The target is a TIR domain-containing protein from Enterobacteriaceae.

Target sequence: MSKESGLMEVFISRPNWLPEELKDALGKFDDTLPDLMMYGNTIGISQPCLQTPFDDIVELMTRCECVIIFALPQIYITAGSIKENKVNNVVLPTEWNQIETAIALSLKKPTLVLLHKDVQARGLLERGAANVFIHTVDTSKNDWIDSVKPILEHLKEKAYRAKK

Starting binder: SYTAQVRALTRGFKAAKSAAEMRAYYNRIEALFLQIRAEGDPANDKLLRFMEQFLDVYGRRVRKAEQ

Modelled complex:
């Protein structure tokens, strides 16, 4: 039976809270998906929350052919310590990004991390730490989506090859 | 196939040079959606979900262009 070529279901990890400028930026991202024949799935938007958050993520991600993780500014540390080192003005993404990336890798899903330029990448989000595509974005630019589109095409190609 | 028709219409919409042309492509996609939905074949359920997203996004683009 022939598969529907060109259509791709994507798990999209999104923070539950965003400042207005990031809401607009993610709206621009969402609006590009039909141009690429991609259908985005997000817990609590396109998929109801029926179980624990962990189980809902696993179930939805299992149905998707690839994963996109938005590592956006969520945790602002004005002053503090990370282990033994004092830090100032550090911006981190939600811890759920690490959990979702780990689930995606465990399910062997091609994974793209869209890393906001101001976010400090730690753990699985560090370049070279895991088999994920990492693309740094400056969402303050009107045309930031232009740099993302070729990366999305590559992610689609990788997902097609993974399906065999 | 229906997926190929949707892809062709999407390319036409993206290449459109006026709001009227955008509207014409949007209307064709909507008509195709209704046709596929009326057939009721579960094999097209994924395409229908995609087309719902498509109609939402492109509908907003058309309405903006018409203003």

All structures and binding effects described here are predicted by computation, and none has been measured.

## Round 1: K14Y + R61A

Q: What happens when K14Y + R61A removes a positive charge from each of the binder's first and third helices?

A: The modelled interaction gets much weaker, so the starting binder stays. Binder K14 hydrogen-bonds to the backbone of target D35, while binder R61 forms a salt bridge with D35 and a hydrogen bond to the backbone of target D31. The variant cannot be placed reliably, so its contacts are unknown. Losing the hold on this acidic target helix is a plausible cause.

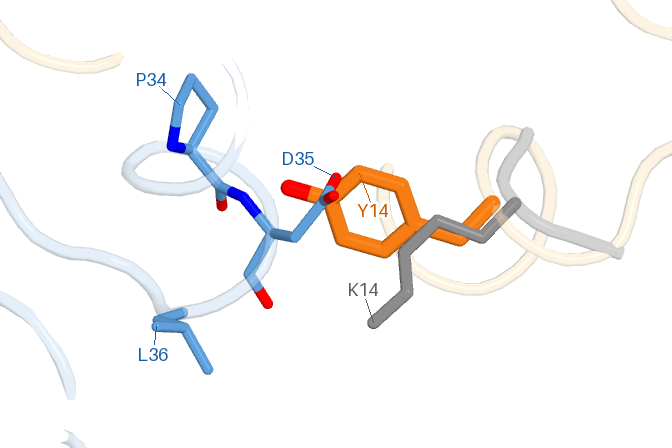
K14Y laid onto the earlier design's pose, with the old side chain gray, the new one orange, and target P34, D35 and L36 blue. Only one of the repeated predictions is pictured each time, with dashes for its possible hydrogen bonds; the discussion ignores those that don't recur across predictions.

## Round 2: R7E + K46L

Q: How does the binder fare with R7E + K46L, an acid in helix 1 and a hydrophobic residue in helix 3?

A: It is far superior by the score and becomes the best design so far. Binder R7 hydrogen-bonds to the backbone of target S5; the glutamate also bonds to S5 and rests against both it and target M37. At binder position 46, leucine gives up a salt bridge to target E65, keeps contact with target L7 and E9, and adds Y39. Binder R49 also loses its bridge to E9. The extra packing may outweigh the lost charge pairs, though neither swap is tested alone.

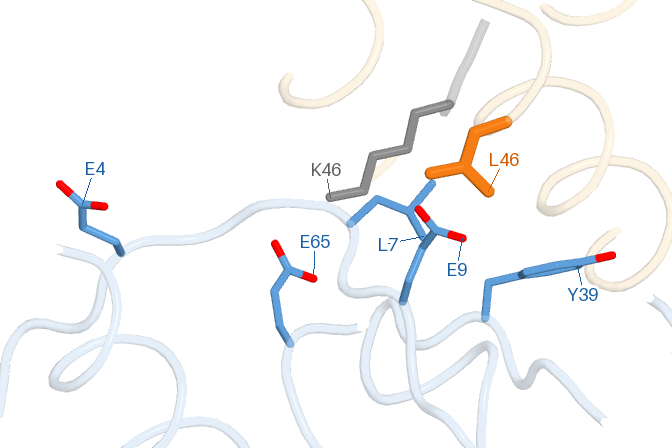
K46L among target L7, E9, Y39 and E65.

## Round 3: R49K + Q53V

Q: What does R49K + Q53V do to neighbouring turns of binder helix 3?

A: It strengthens the modelled interaction, and both swaps carry forward. The lysine lies against target Y39, as the arginine does. Binder Q53 sits against target P34, whereas valine only grazes P34 and Y39. These contacts do not explain the gain.

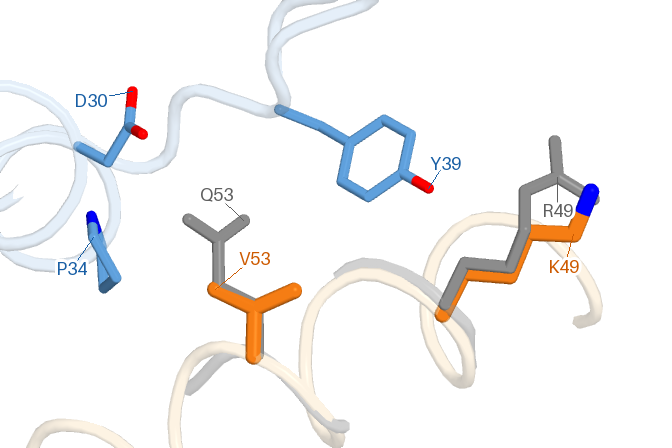
R49K + Q53V beside target D30, P34 and Y39.

## Round 4: V57Q + Y58L

Q: Farther along helix 3, what comes of V57Q + Y58L?

A: The variant is inferior by the score and is set aside. Binder V57 touches target D31 and P34; glutamine gains a hydrogen bond to the D31 backbone but leaves P34. Binder Y58 lies against target D35 and hydrogen-bonds to it, while leucine, shorter and without a hydroxyl, finds no lasting partner. Binder R61 also loses its bond to the D31 backbone. The new hydrogen bond probably cannot repay these losses.

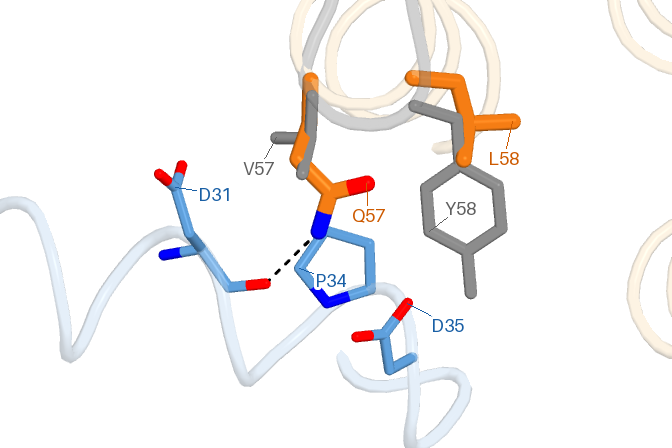
V57Q + Y58L with target D31, P34 and D35.

## Round 5: T3S + V57R

Q: What if T3S + V57R trims a side chain early in helix 1 and adds a charge to helix 3?

A: The modelled interaction weakens sharply, and neither swap is kept. Binder T3 rests on target G6, while serine only brushes target M37. The arginine forms a salt bridge with target D31 but lacks valine's contact with P34, although binder Y58 picks up that proline. A compact nonpolar group may suit position 57 better than a long charged one, but the serine could share the blame.

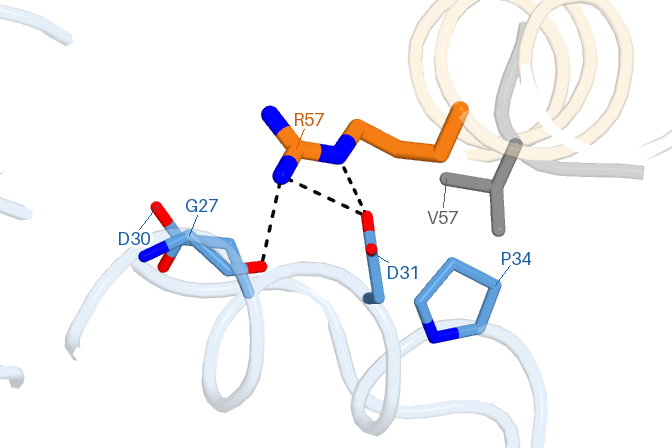
V57R near target D30, D31 and P34.

## Round 6: F50V + Y58W

Q: How does helix 3 respond when F50V + Y58W removes one aromatic ring and enlarges another?

A: By the score, the result is far inferior to the best design so far. Binder F50 spans target L7, P34, M37, M38 and Y39, a largely nonpolar patch, while valine reaches only L7 and Y39. Tryptophan loses the tyrosine's hydrogen bond to target D35 and merely skims the surface. Either loss could matter, and new contacts elsewhere, such as binder F54 on target M37, apparently fail to compensate.

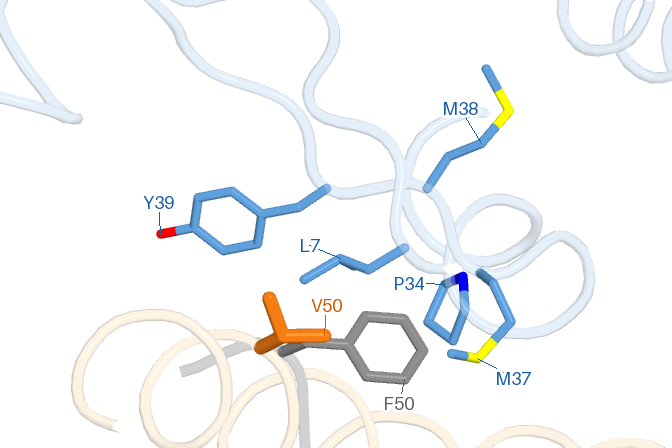
F50V with target L7, P34, M37, M38 and Y39.

## Round 7: V53M + R60T

Q: What is the effect of V53M + R60T, which lengthens one side chain on helix 3 and shortens another?

A: A much weaker modelled interaction follows, so both swaps are dropped. Methionine settles against target L33, P34 and Y39, a fuller contact than valine makes. Threonine, however, cannot replace the salt bridge from binder R60 to target D31. That lost bridge is a likely cause, though a cost from the bulkier methionine cannot be excluded.

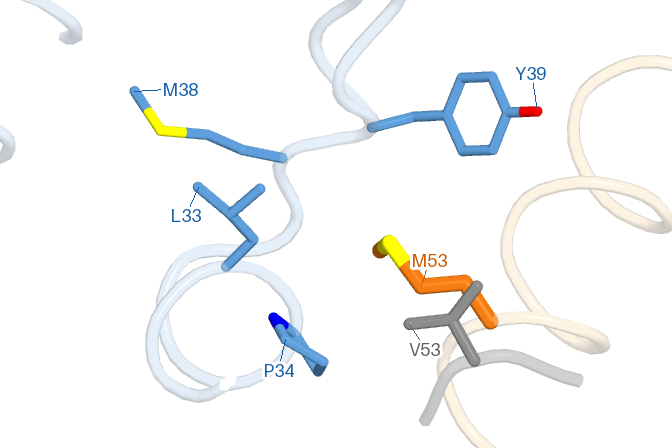
V53M beside target L33, P34, M38 and Y39.

## Round 8: K14L + F54W

Q: Where does K14L + F54W lead, with a charge removed from helix 1 and a larger ring on helix 3?

A: This variant is superior by the score and takes over as the best design so far. Leucine trades the lysine's hydrogen bond to the backbone of target D35 for packing against that residue. Binder Y58 now bonds to that backbone and also meets target P34. The tryptophan touches P34 more lightly than phenylalanine does, so the benefit may come indirectly, through a better-seated Y58.

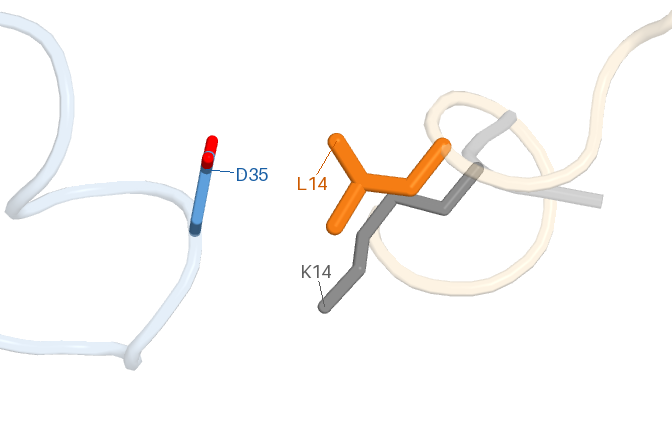
K14L next to target D35.

## Round 9: L46V + K49R

Q: Does L46V + K49R, near the start of helix 3, make a difference?

A: The modelled interaction is about unchanged, and the swaps are not adopted. Binder L46 reaches target L7, E9 and Y39, while the shorter valine keeps only E9. Arginine and lysine both lean on target Y39, probably because either long chain can lie along a ring. The contacts leave open why the reduced packing costs so little.

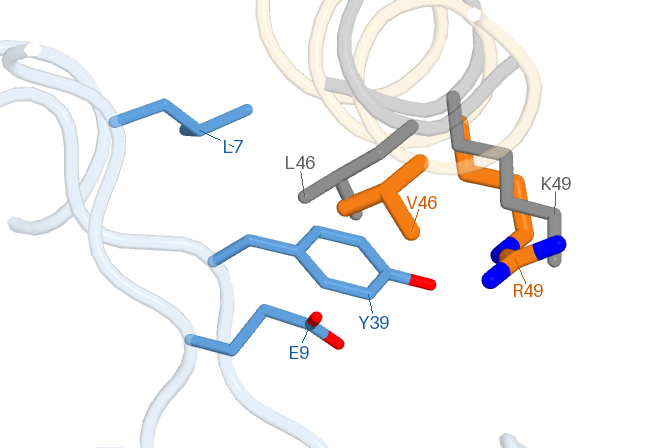
L46V + K49R with target L7, E9 and Y39.

## Round 10: E7R + V57R

Q: What happens when E7R + V57R puts arginine on both helices facing the target?

A: The design is inferior by the score and goes no further. At binder position 7, arginine keeps target M37 but exchanges contact with S5 for a salt bridge to target E4. At position 57, it bridges to target D30 and D31 and gives up P34, while binder R60 loses its own bridge to D31. The neighbouring arginines may compete for one acid, so a new salt bridge need not be a net gain.

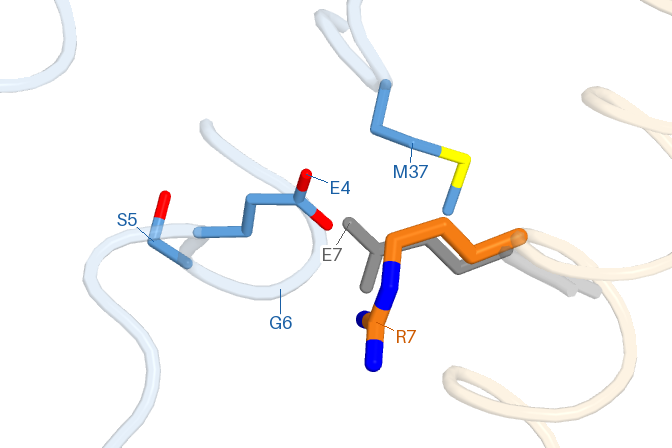
E7R near target E4, S5, G6 and M37.

## Round 11: A4Q + F50L

Q: How does A4Q + F50L, in helices 1 and 3, compare with the best design so far?

A: Its modelled interaction is weaker, and it is discarded. Binder position 4 has no stable contact with the target either way. Leucine at position 50 retains target L7, M37 and Y39 but misses P34 and M38, and binder V57 slips off P34 too. Poorer coverage of this patch is the likelier explanation, although the swaps are not separated.

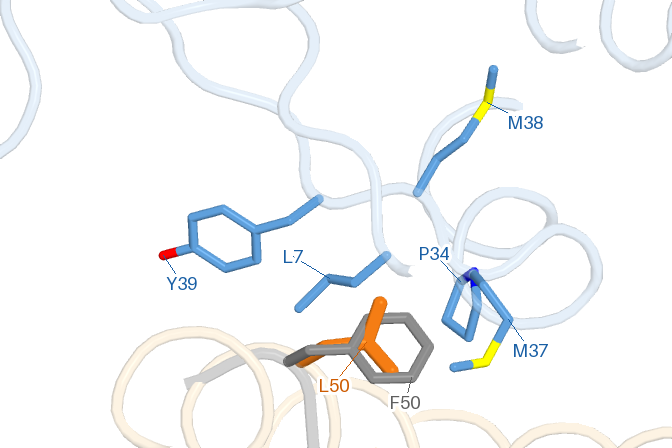
F50L among target L7, P34, M37, M38 and Y39.

## Round 12: T3V + V6T

Q: What if threonine and valine trade places in helix 1, as T3V + V6T?

A: The two designs are about level by the score, so the earlier one stays. Binder T3 only grazes target L7 and M37, while valine rests on target G6. Position 6 holds M37 with either side chain, and binder E7 regains a hydrogen bond to target S5. The similar branched shapes of valine and threonine may let these target loops accept either.

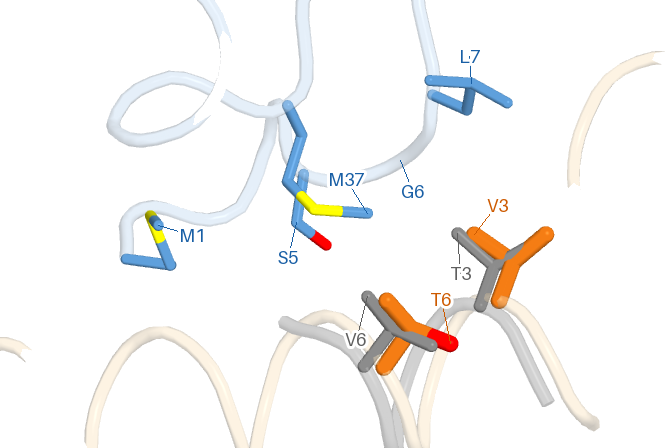
T3V + V6T beside target S5, G6, L7 and M37.

## Round 13: F50Y + Y58F

Q: What does moving a hydroxyl between two rings of helix 3, with F50Y + Y58F, do?

A: It leaves the modelled interaction much the same, and the pair is not retained. Tyrosine at binder position 50 keeps the phenylalanine's contacts and adds a hydrogen bond to the backbone of target P34. Phenylalanine at 58 lies against target P34 and D35 but loses the hydrogen bonding to D35. Gain and loss may cancel, or the rings may matter more than their hydroxyls.

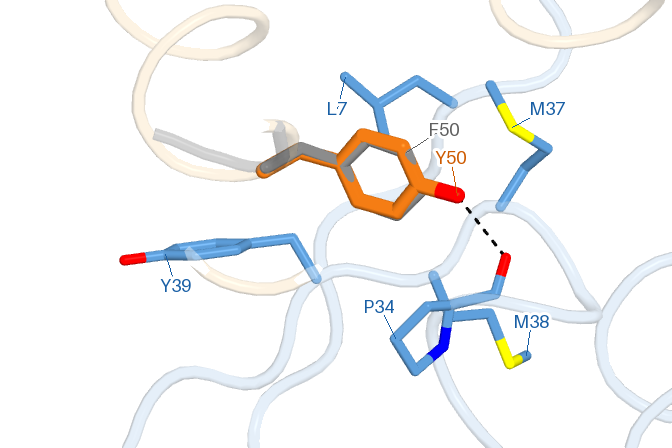
F50Y with target L7, P34, M37, M38 and Y39.

## Round 14: V6L + T10A

Q: How does helix 1 take V6L + T10A, one side chain larger and one smaller?

A: The variant comes out inferior by the score and is left behind. Binder V6 sits against target M37, which leucine hardly touches despite its size. Alanine loses the light contacts of binder T10 with target P34, D35 and M37. Binder L14 also leaves D35, and binder Y58 loses its bond to that backbone, suggesting that the swaps disturb the fit beyond their own positions.

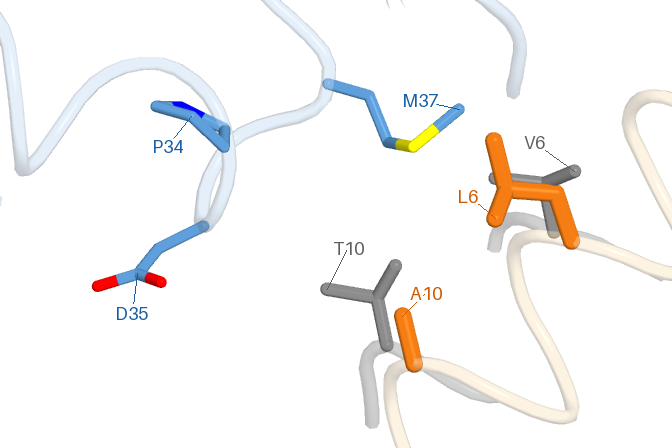
V6L + T10A near target P34, D35 and M37.

## Round 15: K49R + W54L

Q: What results from K49R + W54L in helix 3?

A: The modelled interaction holds roughly steady, and the best design so far stands. Binder position 49 again contacts target Y39 with either basic residue. Leucine meets target P34 more fully than tryptophan does, but binder V57 and Y58 lose P34, and binder V53 loses Y39. The closer fit at 54 may offset those losses.

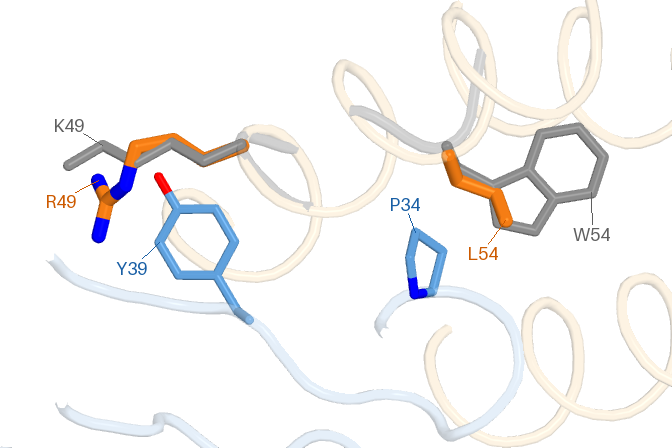
K49R + W54L beside target P34 and Y39.

## Round 16: L47V + F50I

Q: What happens when L47V + F50I places two smaller, branched side chains in helix 3?

A: The variant is about equal by the score and is not taken up. Valine loses the faint contact of binder L47 with target L7. Isoleucine covers only target L7 and Y39 of the phenylalanine's patch, and binder V6 and L46 lose contacts too. Meanwhile, binder W54 settles onto target L7, P34 and M37. It may fill in for the missing ring, something it does only at P34 in the F50L variant; the F50V variant has no tryptophan at 54.

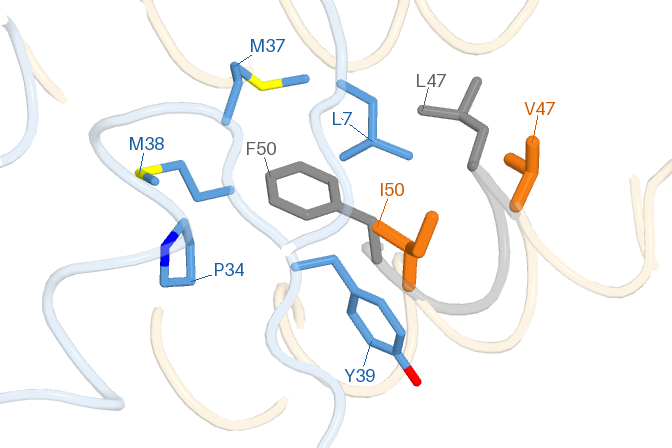
L47V + F50I with target L7, P34, M37, M38 and Y39.

## What this target wants

The best design overall carries R7E + K14L + K46L + R49K + Q53V + F54W, from rounds 2, 3 and 8. It is far superior to the start by the score, and its interface is predicted with confidence.

Final binder: SYTAQVEALTRGFLAAKSAAEMRAYYNRIEALFLQIRAEGDPANDLLLKFMEVWLDVYGRRVRKAEQ

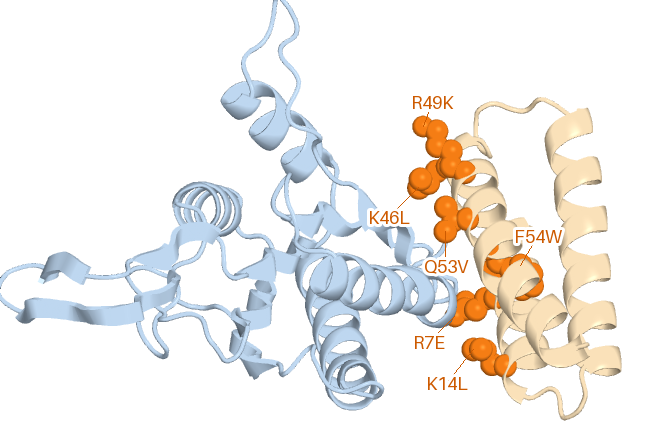
The whole final complex, with the target pale blue, the binder pale orange and side chains that differ from the start as orange spheres.

The predictions favor broad nonpolar cover for target L7, P34, M37, M38 and Y39. Binder F50 supplies the centre, supported by leucine at 46 and compact valines at 6, 53 and 57. Tyrosine at 50 is tolerated in the pairing tried, as is either lysine or arginine at 49. In helix 1, the favored combination has glutamate at 7, beside target S5 and M37, and leucine at 14, against target D35.

For the acidic helix bearing target D31 and D35, the predictions favor binder arginines at 60 and 61 and a tyrosine-sized ring at 58. They argue against removing those arginines, putting long polar side chains at 57, combining a larger residue at 6 with a smaller one at 10, or shrinking 50 unless a neighbour covers the gap. Because every round pairs two swaps, each preference for a single position remains an inference.